# A minibinder against a BolA-like protein, change by change

The starting design was a 71-residue minibinder with four helices, modelled against a BolA-like protein from Dikarya. Its first helix ran along the target, while the others gathered around a target helix.

Target sequence: MASQTPIEDAIRQKITAALKPTTLDIHNDSHLHAHHEPMQGVTSKETHFRVIITSESFQSKMQAARHRLVYSLLKDELAQEGGIHALQLRTMTPEEEAKRKAQEAEAE

Starting design: SEEDAAAYEAAVVKFNKGVARLLGDNPELVTAEEGEFVRPVRKIVERLAAGLSPPVAAALRETFEEQFGNQ

Modelled complex:
Amino acid sequence: MASQTPIEDAIRQKITAALKPTTLDIHNDSHLHAHHEPMQGVTSKETHFRVIITSESFQSKMQAARHRLVYSLLKDELAQEGGIHALQLRTMTPEEEAKRKAQEAEAE
Amino acid sequence: SEEDAAAYEAAVVKFNKGVARLLGDNPELVTAEEGEFVRPVRKIVERLAAGLSPPVAAALRETFEEQFGNQ
């Protein structure tokens, strides 16, 4: 059966193949930006993504270099008509992710 | 404002397509020195900014710095 989310599938496949992430969270936020469309028909597409990537391959790389790499991996999806319009990235090493999760942990 | 938000989103679309095309046409830029990448990307940003209101142009420049600046 054909995928209902071809852009998300491509993001997942390409990022997984290239970066072997320990975390890959893909959020399609297109519906949050489509509320200005006619009320009877929201033609949601896969246009606005937040992608959170944790990979050991980001070790010792500045954020700009990490983002440049991701843009290169997804160049077709960014360039095509009806593809990605906005791409928000959060890129971490596993150590950085562990620090963030520790900070988010709550005690009562 | 709502008009500024829509203009910003449209500009981000063009910015992202421009960066993607640059990297597709010039794959060596992925591992190049930062200046070799940043220079043509800044050119894209400034071309887009010239057609935008000052607050939207400022927001687009900030997006460029967040994505590809040294942070």

On binder helix 1, E9 hydrogen-bonded to target H33 and H48, and N16 to target Y71 and the backbone of target H85. Binder V19, A20 and L23 covered target Y71, S72, K75 and L78. The backbones of binder L29 and A32 hydrogen-bonded to target R68, with binder F37 and F68 resting against the same arginine.

All structures and effects described here come from computational predictions of the interface, not from measurements. Each variant was made from the current lead, the best design up to that point, and compared with it.

## The histidine cluster and the surface around target Y71

The first variant, E9Y, was disfavored by the calculation. Glutamate's hydrogen bonds to target H33 and H48 gave way to a tyrosine lying against target H36. That contact apparently did not repay the loss of the polar bonds, and the starting design remained the current lead.

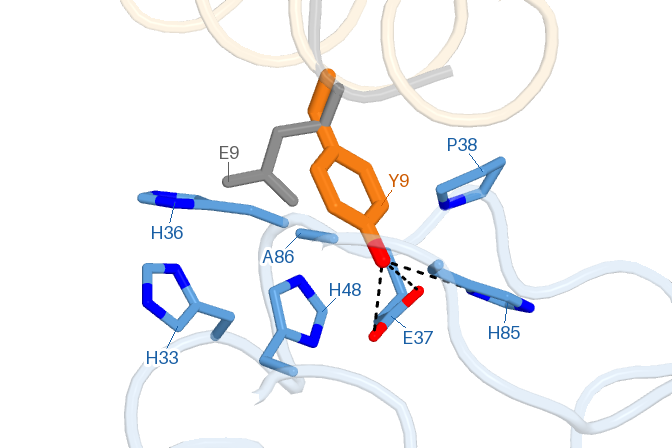
E9Y near target H33, H36 and H48, with the old side chain in gray, the new one in orange and target residues in blue. Here and below, any dashes link polar atoms that lie close in one sampled model; the description keeps to bonds found in a majority of the models.

A6E and E62R together left the prediction about where it was, and neither was kept. Binder A6 and E62 had made no consistent contact with the target. Afterwards E6 only grazed target H36 and R62 still had no partner, so the altered charges probably mattered little to the interface.

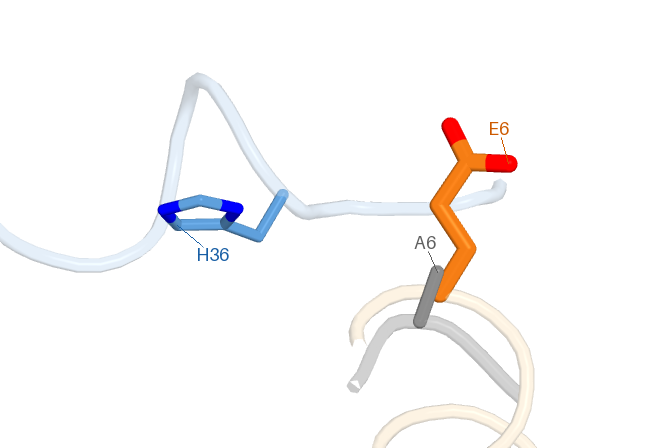
A6E beside target H36.

For F68V, the predicted effect was strongly negative. Binder F68, on helix 4, had spread its ring across target H67, R68 and Y71. The valine variant could not be placed reliably, so its contacts are unknown, but a short, branched side chain presumably could not cover the same surface.

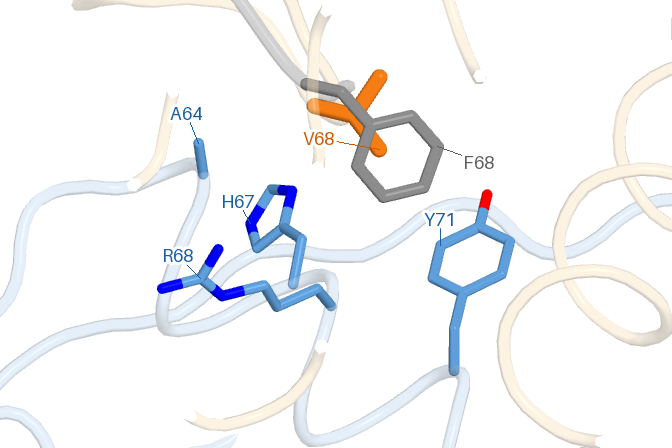
F68V with target A64, H67, R68 and Y71.

Combining V13R with R21Q made the design more likely to bind, by the model, and this variant became the current lead. Binder R13 lay against target H85 just as valine had, and position 21 had no regular partner before or after. These contacts do not explain the gain. Arginine may suit the neighborhood of the acidic target E81, but neither change was tried alone, so neither can take the credit.

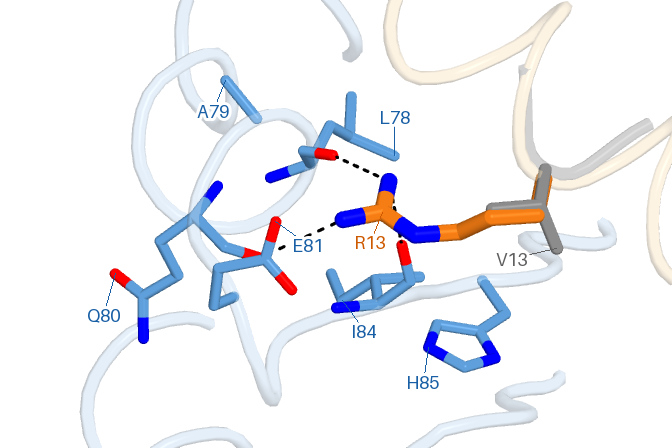
V13R near target E81 and H85.

## Around target R68

L29W was heavily disfavored. Both leucine and tryptophan hydrogen-bonded to target R68 through the binder backbone, so the contacts offer no explanation. One possibility is that the bulky indole fitted poorly within the binder, around helix 2.

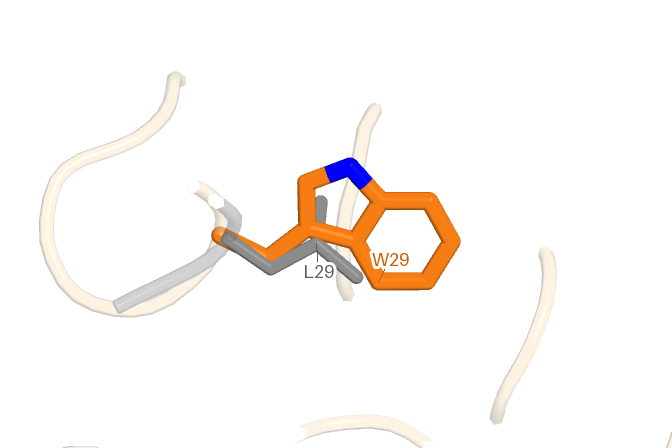
L29W, with no target residue close enough to be drawn.

With F37Y, the model judged binding much less likely. The ring on binder helix 3 still leaned on target R68, but binder F68 lost its contact with target Y71 and picked up target A64. Tyrosine adds only a hydroxyl, yet making room for it may have displaced the other aromatic ring.

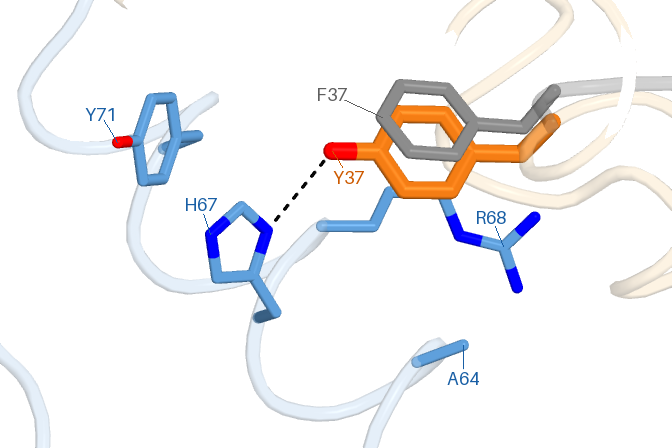
F37Y among target A64, H67, R68 and Y71.

V30Q had a positive predicted effect and was carried forward. Valine had touched target L69, whereas glutamine lay against target S72 and hydrogen-bonded to it, while its backbone bonded to target R68. Binder Q67 also gained hydrogen bonds, through its own backbone to target Q63 and with the backbone of target L89. An amide is a natural partner for a serine hydroxyl, and glutamine's reach probably helped seat helix 2.

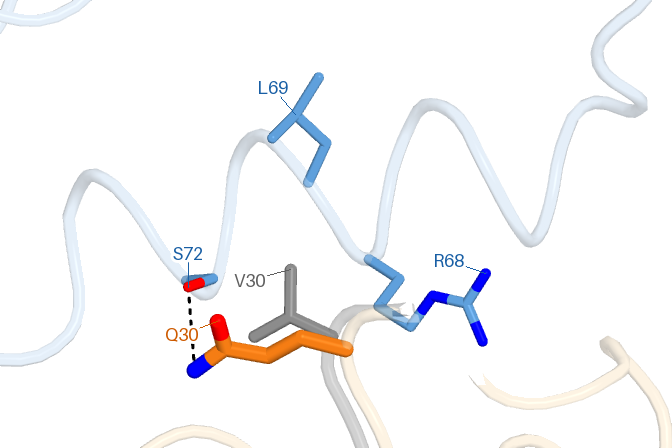
V30Q with target R68, L69 and S72.

## Along binder helix 1

The calculation disfavored A5Q. Alanine had just brushed target H36, and glutamine made no lasting contact. So faint a contact hardly explains the result, though alanine's small size and preference for helices may have been useful here.

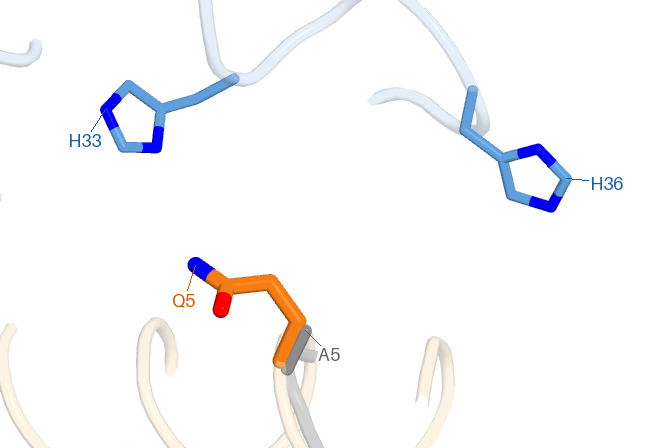
A5Q near target H33 and H36.

E9D made no appreciable difference to the prediction and was not adopted. In the current lead, binder E9 hydrogen-bonded to target H33 and H48 and rested against target H33 and H36. The shorter aspartate kept only the hydrogen bond to target H33, suggesting that part of the polar network was enough.

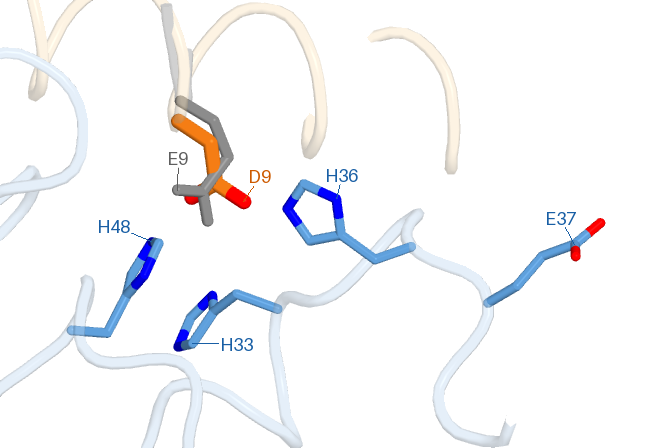
E9D with target H33, H36, E37 and H48.

At the same position, E9L lowered the modelled likelihood of binding. Leucine touched target H33, but its hydrocarbon side chain could not hydrogen-bond to the histidines, which was the likely cost. Farther away, binder K17 lost its contact with target A79, and binder Q30 no longer nestled against target S72.

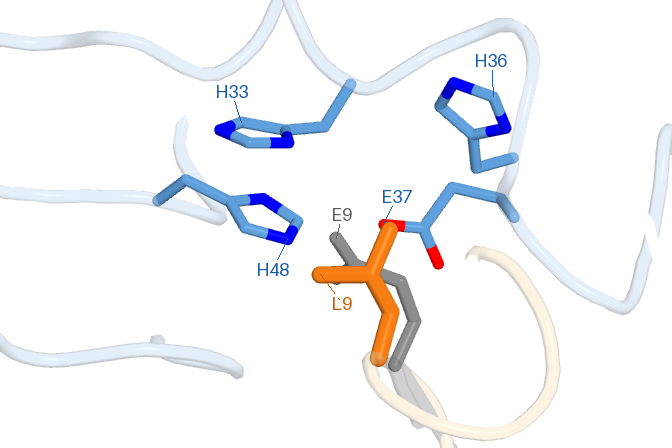
E9L beside target H33, H36, E37 and H48.

L23F had a large negative predicted effect. Leucine had fitted against target R68, Y71 and S72, and phenylalanine lost the serine. Binder F37 picked up target A64 and A65, while binder Q67 lost its backbone hydrogen bond to target Q63. Such distant shifts suggest that the rigid ring altered how the whole binder sat.

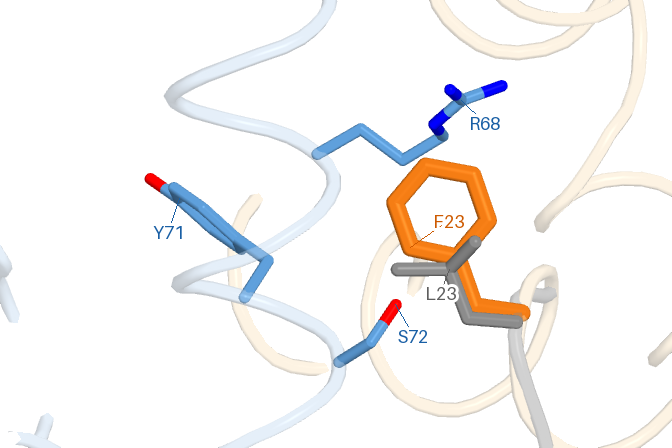
L23F with target R68, Y71 and S72.

The calculation was essentially indifferent to K17F, and lysine stayed. Both side chains lay against target A79. Lysine's hydrocarbon stem and phenylalanine's ring can each cover an alanine methyl group, which may be why the exchange was tolerated.

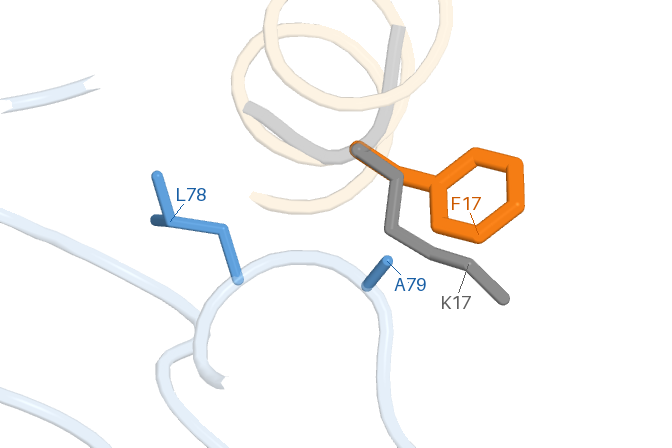
K17F next to target L78 and A79.

## The target helix from Q63 to R68

E34D was less likely to bind than the current lead, by the model. Glutamate on binder helix 3 had touched target A65, whereas aspartate formed a salt bridge with target R68. Meanwhile, binder L23 and the backbone of binder Q30 lost their contacts with that arginine. Binder Q67 traded its backbone bond to target Q63 for a hydrogen bond to target H67, and binder A20 reached target A79. The salt bridge may have drawn the arginine away from more useful partners.

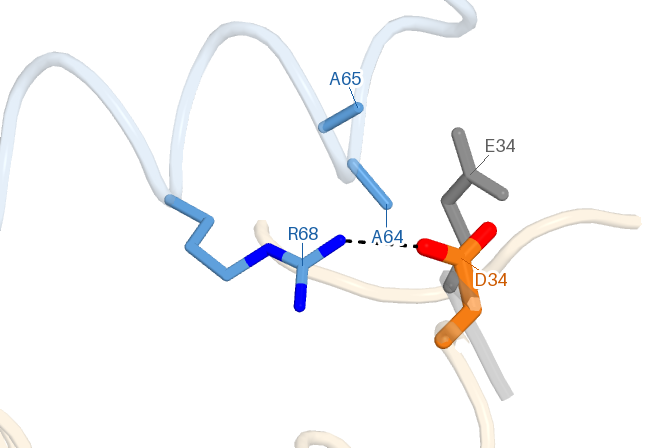
E34D with target A64, A65 and R68.

The pair L29D and E66Y was strongly disfavored by the calculation. Binder D29 made a salt bridge with target R68 in place of the earlier backbone hydrogen bond, while binder Y66 kept the backbone bond to target Q63. Binder A32 also lost its backbone bond to target R68, and binder Q30 let go of target S72. A rearranged arginine is again a plausible cause, although the two changes cannot be separated.

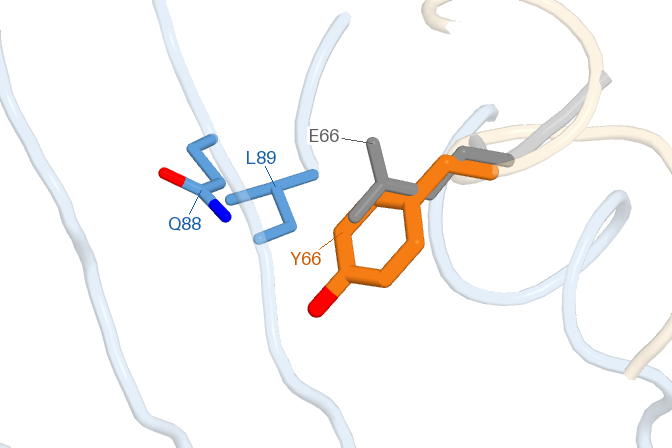
E66Y near target Q88 and L89.

## The two ends of binder helix 1

E2K with E9Q was roughly neutral in the prediction, so the current lead stood. Binder position 2 had no stable target contact with either side chain. Binder Q9 kept only the hydrogen bond to target H48, and binder Q71 came to touch target Q63. This hints that position 9 needed hydrogen bonding more than negative charge, with the caveat that glutamine was not tested alone.

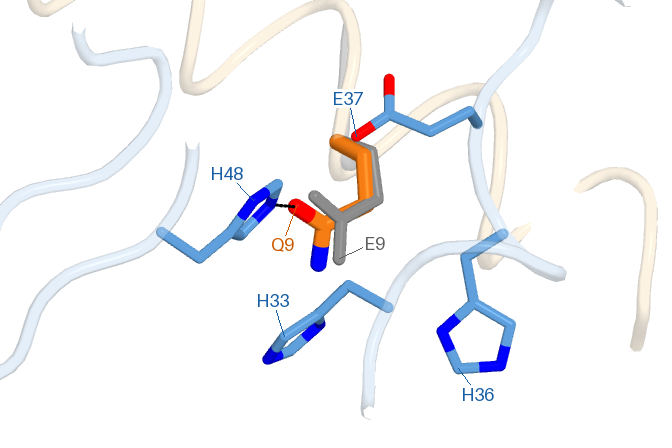
E9Q among target H33, H36, E37 and H48.

By the model, L23W made binding far less likely. Tryptophan touched target R68, Y71 and S72, just as leucine had, but other contacts suffered. Binder E9 no longer rested against target H33, nor binder N16 against target Y71, and binder Q30 lost its hydrogen bond to target S72. As with phenylalanine, the site seemed too tight for an aromatic ring.

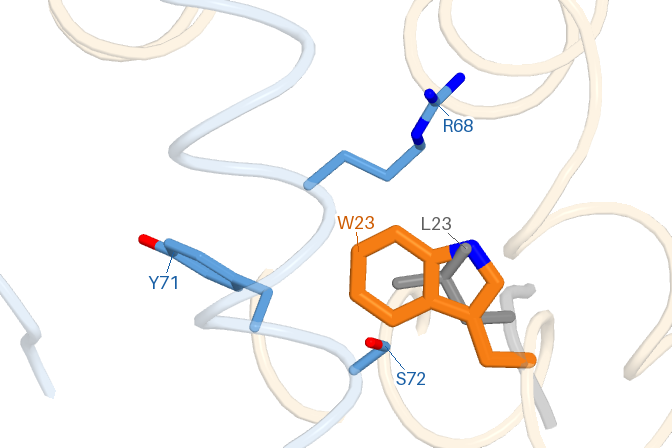
L23W beside target R68, Y71 and S72.

The predicted effect of E9M was negative. Methionine lay against target H48 without glutamate's hydrogen bonds, and binder K17 lost touch with target A79. Every variant at position 9 that kept a hydrogen bond to target H33 or H48 had held level, and every one without had fallen, which suggests that this bonding was what mattered.

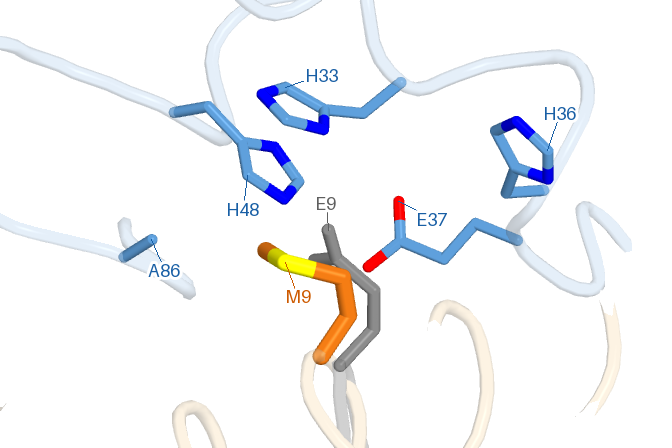
E9M with target H33, H36, H48 and A86.

## Nonpolar patches at target A65 and A79

E34L was favored by the calculation and joined the current lead. Where glutamate had touched only target A65, leucine covered target M62, A64 and A65. Binder Q67 lost its hydrogen bonds with target Q63 and L89, but matching a nonpolar side chain to a patch of methionine and alanines apparently outweighed that. Leucine also carried no charge to tug on target R68, as aspartate may have done.

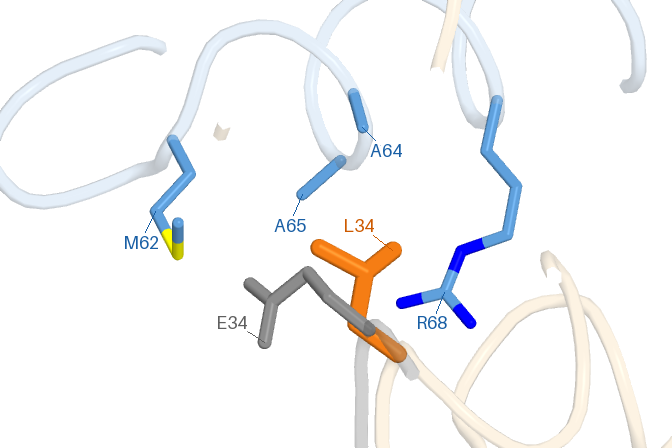
E34L with target M62, A64, A65 and R68.

Together, K17V and A20L had a strongly negative predicted effect. In the current lead, binder K17 touched target A79 and formed a salt bridge with target E81, and valine did neither. Binder L20 kept alanine's contacts with target K75 and L78 and added target A79. Binder Q67 regained its bond to the backbone of target L89, but binder L23 lost target Y71 and S72. The larger residue at position 20 may have propped helix 1 away from the target, though losing the lysine could also have contributed.

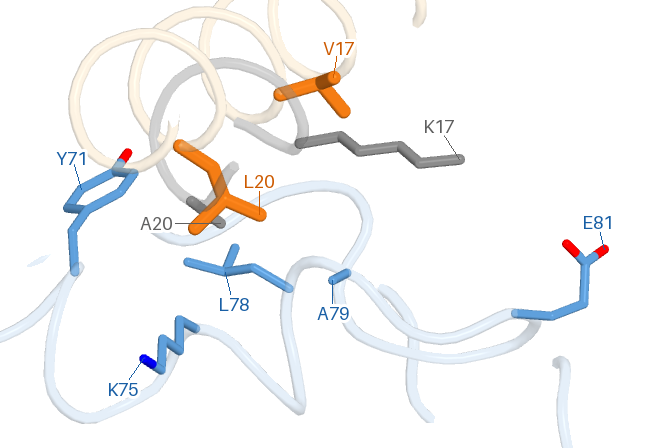
A20L and K17V near target Y71, K75, L78, A79 and E81.

## The whole interface

The best design carried V13R, R21Q, V30Q and E34L. By the model it was far more likely to bind than the starting design, and its interface was predicted with confidence.

Final design: SEEDAAAYEAAVRKFNKGVAQLLGDNPELQTAELGEFVRPVRKIVERLAAGLSPPVAAALRETFEEQFGNQ

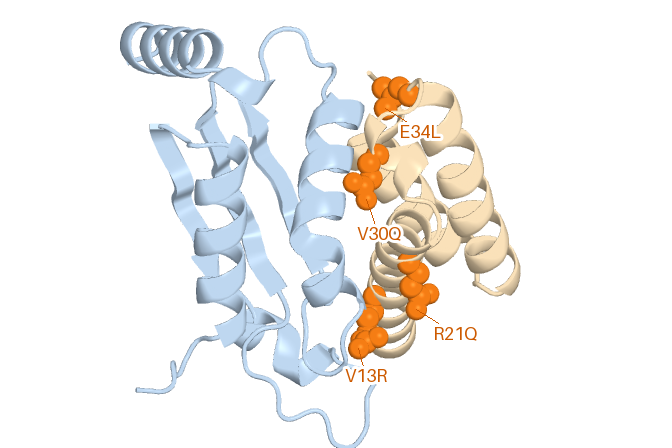
The final complex, with the target in pale blue, the binder in pale orange and side chains that differ from the start as orange spheres.

Along binder helix 1, the predictions favored a side chain at position 9 that hydrogen-bonded to target H33 or H48, as glutamate, aspartate and glutamine did. They preferred alanine to glutamine at binder position 5 and, by a wide margin, leucine to aromatics at 23. Alanine also seemed the safer choice at 20. In the final model, binder R13 and K17 formed salt bridges with target E81, although phenylalanine had earlier been tolerated at 17. Binder V12, N16 and V19 met target A86, H85 and Y71 but were never varied.

Around target R68, the predictions favored keeping binder L29, F37 and F68, along with backbone hydrogen bonds to the arginine from binder positions 29, 30 and 32. They also favored glutamine at binder position 30, beside target S72, and leucine at 34, over target M62, A64 and A65. They argued against shrinking binder F68, enlarging binder L23, L29 or F37, and introducing aspartates whose salt bridges to target R68 came at the expense of its backbone partners.